# Side chains at the interface of a minibinder and a carrier domain

The starting design was a 94-residue minibinder that laid two helices against its target, a carrier domain-containing protein or one domain of it.

Target sequence: MKPLNEAEARSLVEEAIAQVVPDADFTLVGPDDKFRDVLELDSLDFLSLVELLSERAGIRIDEEDYPDLTTLSATTRFLVERTGGGRGA

Starting binder: PRRLSLEERLELEQEHRKEFKELYDEFREELRRRLRERGVSEEFIDEDMDIPLARLANDYIGVLIEEPDGPEIFREALEELVDEIAEEYRRRQQ

The two are predicted to dock like this:
């Protein structure tokens, strides 16, 4: 696991979403919009996204964390905290 | 069933996306119906059931797409999921 800054975490999130939904148009998604609603991700898509984020960031993501993964900004912040906070211990 | 990597699952899902999503939606309605028969409230069904079902469907995508009796095999697992959810619901009512 390596610490991610905001820009790195944001890129990781967008790249993961683009892999799950290749047709995603991020010009439609503001940082505080609920991206699942805007991009029409169902629960199958969301789980794939969570698995990709977990694998690529090298962190554990549990169902308790899912409420933190609703917007691009919140998901980015979550990754920054989990990669920096967990490693900094 | 053979365990697929995340990349293998994503490839299989994309290749059969329409079929898989249609099966998932059908099983989602079946799960909701069975939970209602068990007395599980609509509020609980709406809050908790989508993620467990999606996880189960992902685990069984190879069986669902590639095996002739895949839907029947999946339905057995679905019945177990119904039992688990109904048990959790009853536990929270206490």
């Amino acid at each position: 696991m390596k610490p991610l800054n905001e820009a790195e975490a944001r890129s990781l999130v967008e790249e993961a979403i683009a892999q799950v939904v290749p047709d995603a148009d991020f010009t439609l998604v503001g940082p505080d919009d609920k991206f699942r609603d805007v991009l029409e991700l169902d629960s199958l898509d969301f789980l794939s996204l969570v698995e990709l984020l977990s694998e690529r960031a090298g962190i554990r993501i549990d169902e308790e964390d899912y409420p933190d993964l609703t917007t691009l900004s919140a998901t980015t912040r979550f990754l920054v905290e989990r990669t920096g906070g967990g490693r900094g211990a | 069933p053979r365990r697929l990597s995340l990349e293998e699952r994503l490839e299989l899902e994309q290749e059969h996306r329409k079929e898989f999503k249609e099966l998932y939606d059908e099983f989602r309605e079946e799960l909701r119906r069975r939970l209602r028969e068990r007395g599980v409230s609509e509020e609980f069904i709406d809050e908790d059931m989508d993620i467990p079902l999606a996880r189960l469907a992902n685990d069984y995508i190879g069986v669902l797409i590639e095996e002739p009796d895949g839907p029947e095999i999946f339905r057995e697992a679905l019945e177990e999921l119904v039992d688990e959810i109904a048990e959790e619901y009853r536990r929270r009512q206490q």

On binder helix 1, Leu6 and Leu10 covered target Leu52, while Phe20 and Tyr24 met target Leu44. Arg9, Arg17 and Lys21 of the same helix paired with acidic target residues. Helix 2 set Ala54 against target Ser43 and Leu44, Ile51 against target Tyr66, and Arg55 beside target Leu47 and Glu63.

All structures, gains and losses described here were estimated by computation, not measured. Each candidate was built on the running best and compared with it.

## Around target Leu44 and Leu47

The first candidate, D25R+N58L, was predicted to be advantageous. Binder Asn58 had only grazed the target, whereas Leu58 rested on target Leu44 and Leu47. Binder Glu13 also gained a hydrogen bond to target Ser48. Position 25 made no lasting contact in either form, so added hydrophobic burial was the likelier explanation, though neither replacement was tested alone. Both were carried forward.

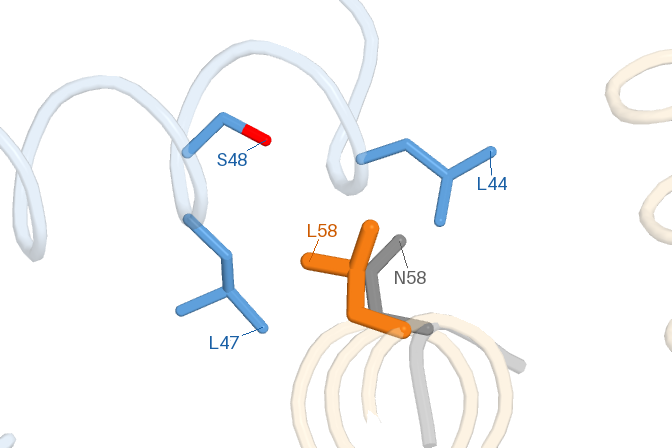
N58L beside target Leu44, Leu47 and Ser48, with the old side chain gray, the new one orange and target residues blue. Throughout, dashed lines are the polar contacts of just the one model drawn; the text goes by what most predictions agree on, which may be fewer bonds.

R9N+F20N+A54V was far inferior by the score. Binder Arg9 had paired with target Glu51, and binder Phe20 and Ala54 had both touched target Leu44. The candidate could not be placed reliably, so lost contacts and crowding by valine remained only possible causes.

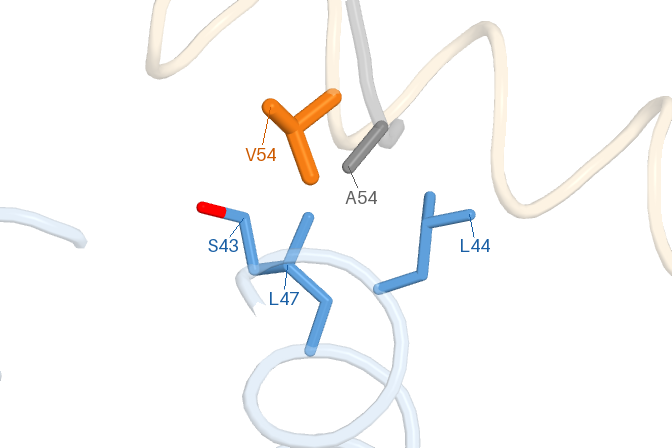
A54V with target Ser43, Leu44 and Leu47.

Y24W+I51H was predicted to be severely damaging. Binder Trp24 still met target Leu44, while His51 kept target Leu47 but traded packing on Tyr66 for a hydrogen bond to Glu63. The binder shifted and its Leu6 lost its contacts, suggesting that local changes had disturbed the wider fit.

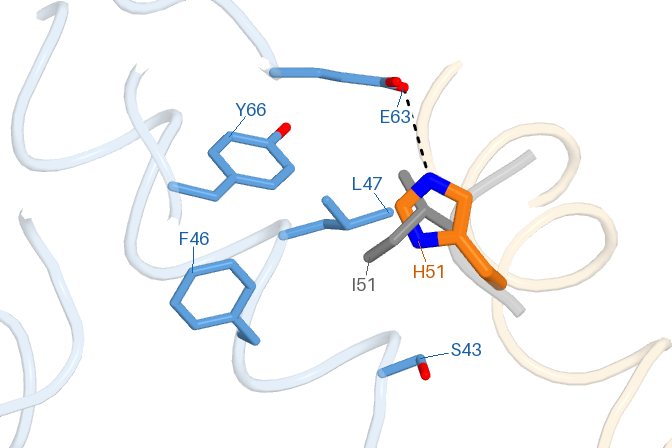
I51H among target Leu47, Glu63 and Tyr66.

The score placed A54S+L58Y as inferior to the running best. Binder Ser54 no longer lay against target Ser43, and Tyr58 left target Leu44 and Leu47 to skim Ser48. The aromatic ring may have fitted this patch less well than leucine.

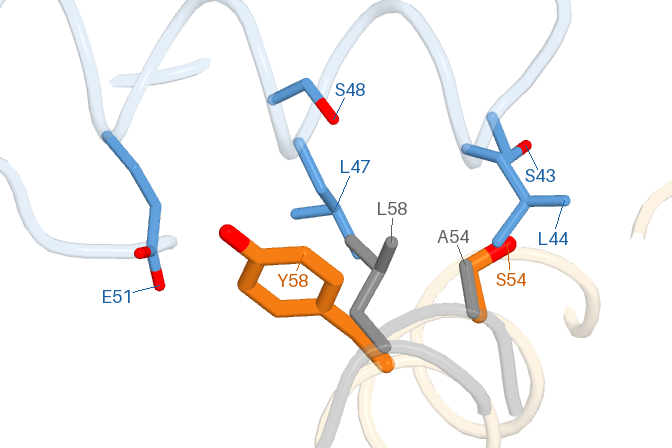
L58Y and A54S near target Ser43, Leu44, Leu47 and Ser48.

F20Y+D50E was predicted to be damaging. Binder Tyr20 stayed on target Leu44, Glu50 gained a hydrogen bond to target Ser43, and binder Leu10 reached target Gln19. These contacts did not explain the decline.

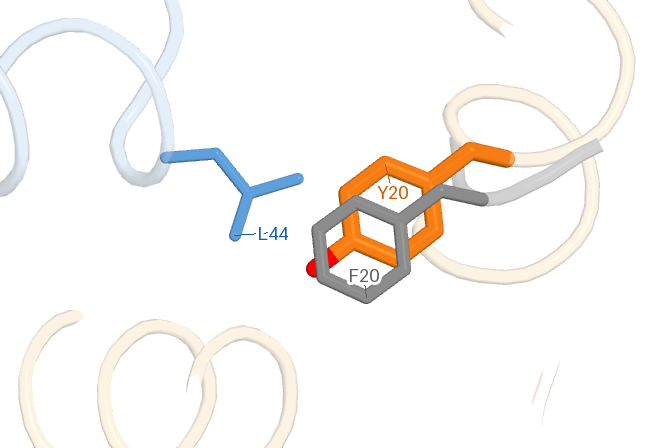
F20Y against target Leu44.

## Target Asp45, Ser48 and Glu51

For E7L+E13R+D50A, the predicted damage was large. Binder Arg13 kept the hydrogen bond to target Ser48, and positions 7 and 50 still made little or no contact. Binder Gln14, however, lost its bond to the backbone of target Val20. Removing the negative charge of binder Glu13 near target Asp45 was not enough in this combination.

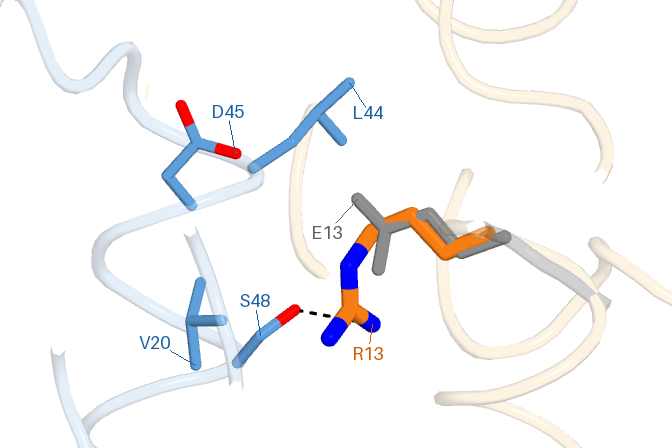
E13R with target Val20, Asp45 and Ser48.

R17P+D50N scored as far inferior. Binder Pro17 gave up the salt bridge to target Asp45, and binder Gln14 lost its backbone bond, while Asn50 remained peripheral. Proline lacks a backbone amide hydrogen and may also have distorted helix 1.

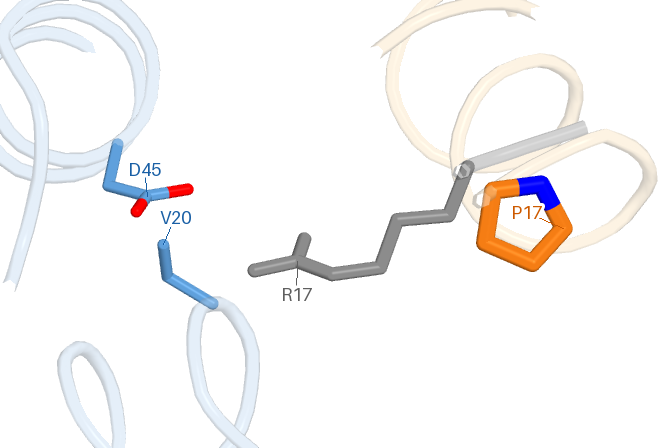
R17P near target Val20 and Asp45.

The pair I51M+L58D was predicted to be damaging. Binder Met51 kept target Tyr66 but exchanged target Leu47 for Ser43. Binder Asp58 abandoned the leucine patch and brought a negative charge close to target Glu51, plausibly swapping burial for repulsion.

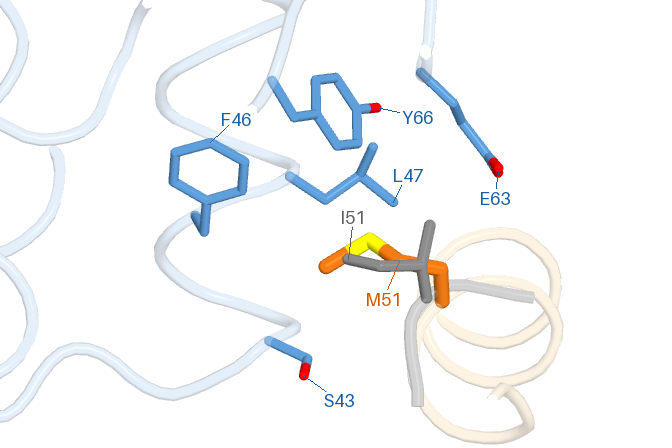
I51M among target Ser43, Leu47 and Tyr66.

L10K+R17K was inferior by the score. Binder Lys10 still leaned on target Leu52, but Lys17 did not hold target Asp45, perhaps because lysine has less reach than arginine. Binder Leu6 also lost target Leu52, and binder Glu13 lost its hydrogen bond.

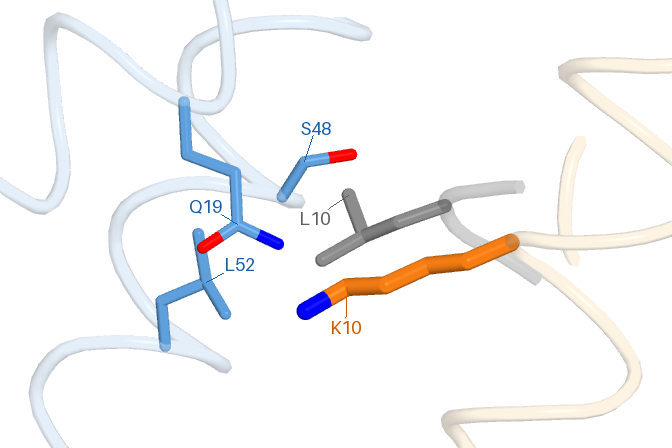
L10K beside target Gln19, Ser48 and Leu52.

## The hydrophobic faces of the binder helices

E13Y+F20S was predicted to be strongly damaging. Binder Tyr13 touched target Leu44 and bonded to target Asp45, but Ser20 made no stable contact. Binder Tyr24 and Leu58 also came off target Leu44, and binder Arg9 lost its salt bridge. The new ring apparently could not substitute for the original hydrophobic cluster.

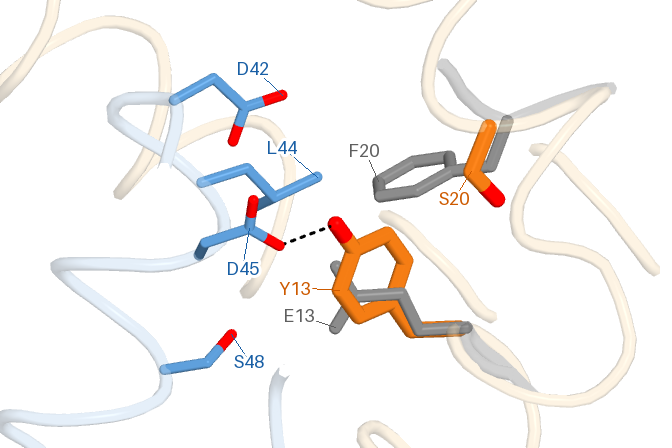
E13Y and F20S with target Asp42, Leu44, Asp45 and Ser48.

By the score, D50P+A57S+L58P was far inferior. Binder Asp50 and Ala57 had been marginal contacts, while Leu58 had covered target Leu44 and Leu47. No dependable binding arrangement emerged, possibly because the prolines disrupted helix 2.

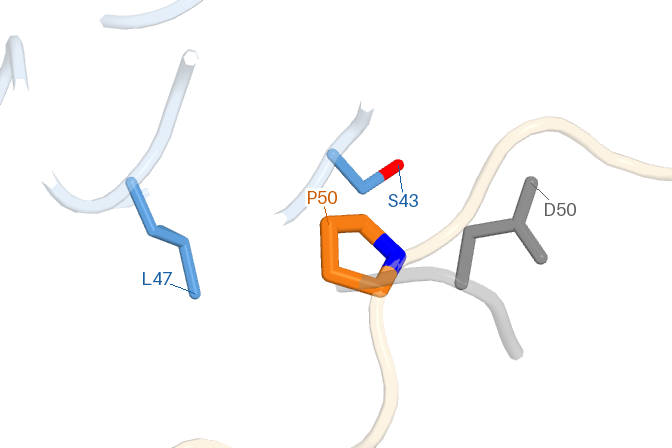
D50P laid onto the earlier design's pose, near target Ser43 and Leu47.

L6F+L58V was predicted to be very damaging. Binder Phe6 retained the contacts with target Glu51, Leu52 and Glu55, but Val58 only brushed the target, and binder Gln14 lost its backbone bond. Valine, although hydrophobic, may have been too short.

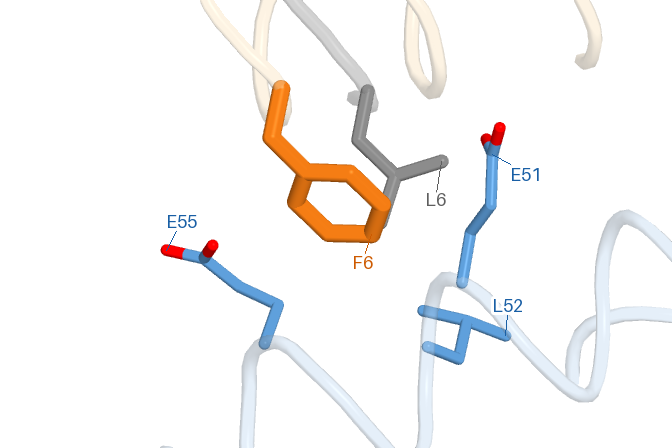
L6F against target Glu51, Leu52 and Glu55.

F20W+A54L came out far inferior by the score. Both replacements enlarged binder side chains that already touched target Leu44. Overcrowding was plausible, but the modelled complex was too uncertain to show it.

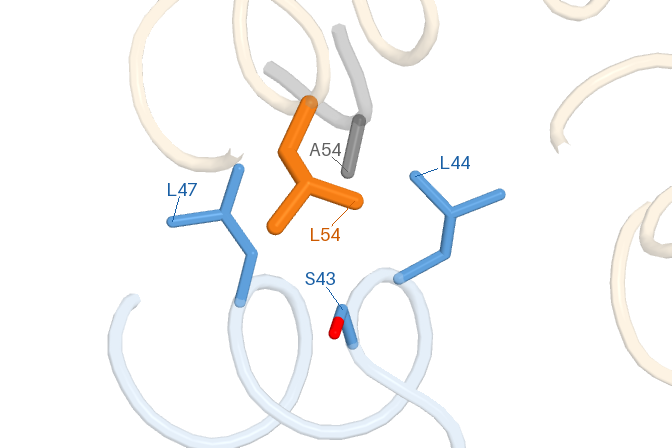
A54L with target Ser43, Leu44 and Leu47.

## The polar rim and neighbouring positions

E13H+Q14S was predicted to be damaging. Binder His13 kept the bond to target Ser48 and added contact with target Leu44. Binder Ser14 merely grazed target Pro22, probably lacking the length to reach the backbone of target Val20 as glutamine had.

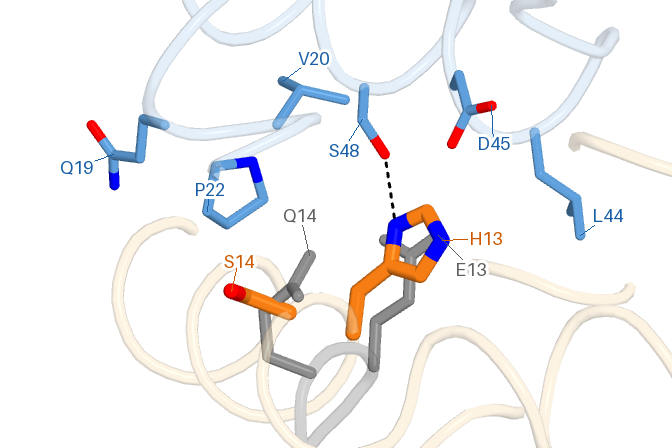
E13H and Q14S near target Val20, Pro22, Leu44 and Ser48.

The candidate L10R+A54V was far inferior by the score. Binder Leu10 had covered target Leu52, and Ala54 had sat against target Ser43, Leu44 and Leu47. As with the other candidates carrying valine or leucine at position 54, no trustworthy placement was found, which suggested limited room there.

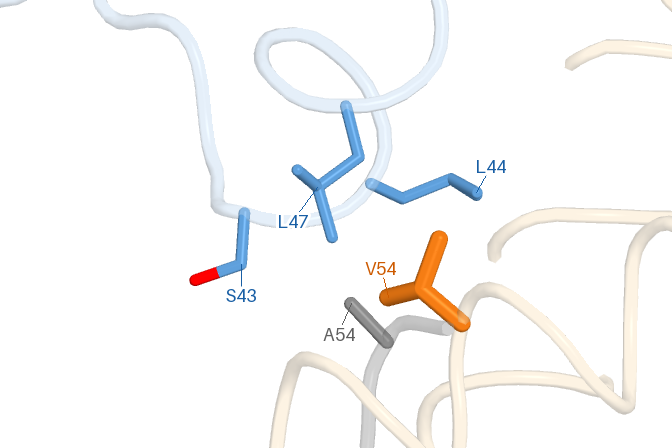
A54V beside target Ser43, Leu44 and Leu47.

L23I+D48H was predicted to be advantageous. Neither binder position touched the target consistently, before or after, so the contacts offered no explanation. Both replacements entered the running best.

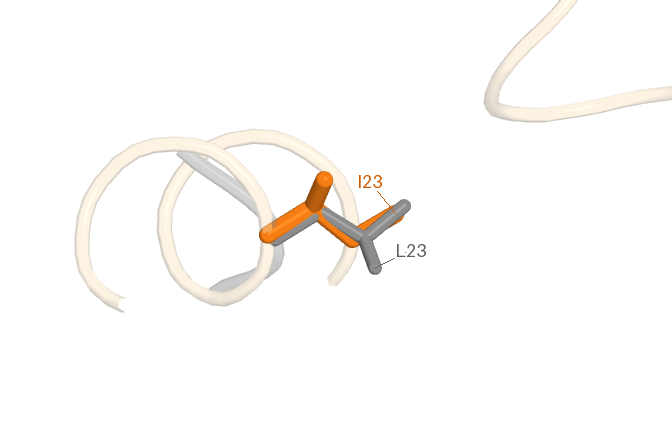
L23I, with no target residue near enough to be drawn.

L10M+R55K+L58E scored as inferior. Binder Met10 preserved leucine's contacts, and Lys55 kept the salt bridge to target Glu63 but lost the hydrogen bond to target Tyr66. Binder Glu58 left target Leu44 and approached target Glu51, a like-charge pairing that was probably unfavorable, as with aspartate.

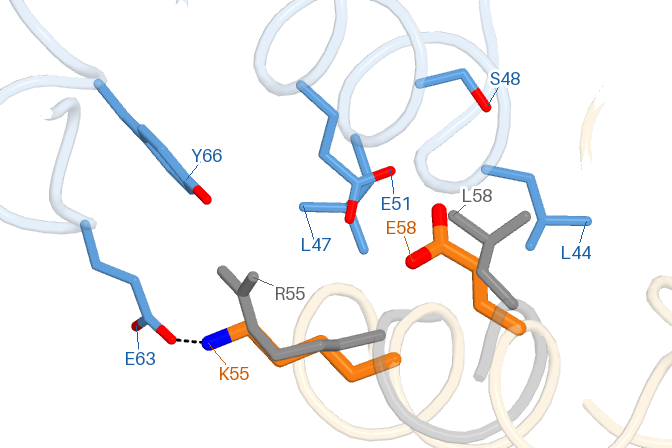
L58E and R55K with target Leu44, Leu47, Glu51, Glu63 and Tyr66.

S5P+E13Q+M49A was superior by the score. Binder Gln13 kept the bond to target Ser48 without placing a negative charge beside target Asp45, and binder Arg9 gained a bond to the same serine. Binder Ile51 lost contact with target Glu63, while positions 5, in a loop, and 49 stayed off the interface. Relieving repulsion without adding bulk may have helped, although E13Q was not isolated. All three replacements were carried forward.

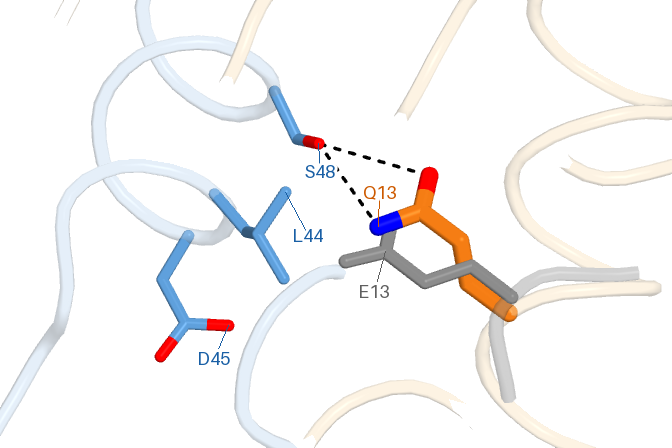
E13Q near target Leu44, Asp45 and Ser48.

K21N+R55I was predicted to be heavily damaging. Binder Asn21 lost the salt bridges to target Asp42 and Asp45, and Ile55 lost the one to target Glu63. Binder Arg9, Gln13 and Gln14 also shed hydrogen bonds. A new bridge from binder Arg17 to target Asp23 apparently did not compensate.

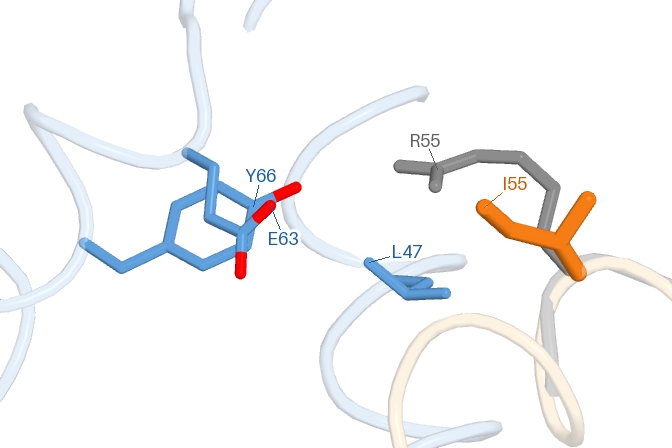
R55I with target Leu47, Glu63 and Tyr66.

## The interface as a whole

The overall best design carried S5P+E13Q+L23I+D25R+D48H+M49A+N58L. It was far superior to the start by the score, and its interface was predicted with confidence.

Final binder: PRRLPLEERLELQQEHRKEFKEIYREFREELRRRLRERGVSEEFIDEHADIPLARLALDYIGVLIEEPDGPEIFREALEELVDEIAEEYRRRQQ

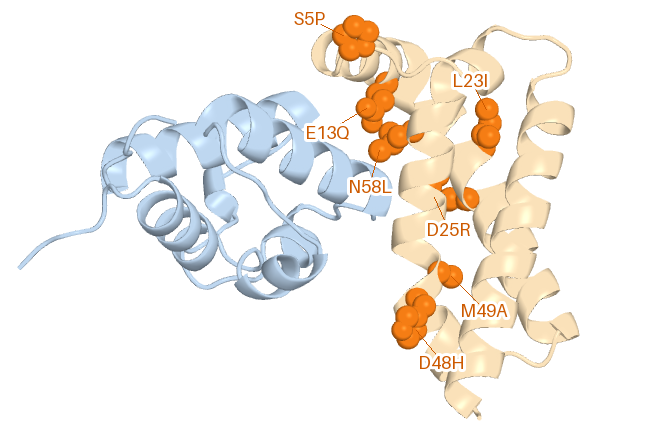
The final complex, with the target pale blue, the binder pale orange and side chains that differ from the start as orange spheres.

For this target, the predictions favored a closely fitted hydrophobic center. Binder Phe20, Tyr24, Ile51, a small Ala54 and Leu58 covered the patch formed by target Leu44 and Leu47, while binder Leu6 and Leu10 covered target Leu52.

Around that center, they favored positive binder side chains facing target acids: Arg9 for Glu51, Arg17 for Asp45, Lys21 for Asp42 and Asp45, and Arg55 for Glu63. Neutral glutamines at binder positions 13 and 14 supplied hydrogen bonds to target Ser48 and the Val20 backbone.

The predictions disfavored candidates with larger residues at binder position 54, substitutes for Phe20 or Leu58, prolines within the helices, or lost salt bridges. Because replacements always came in groups, these preferences were inferred from recurring patterns rather than established one residue at a time.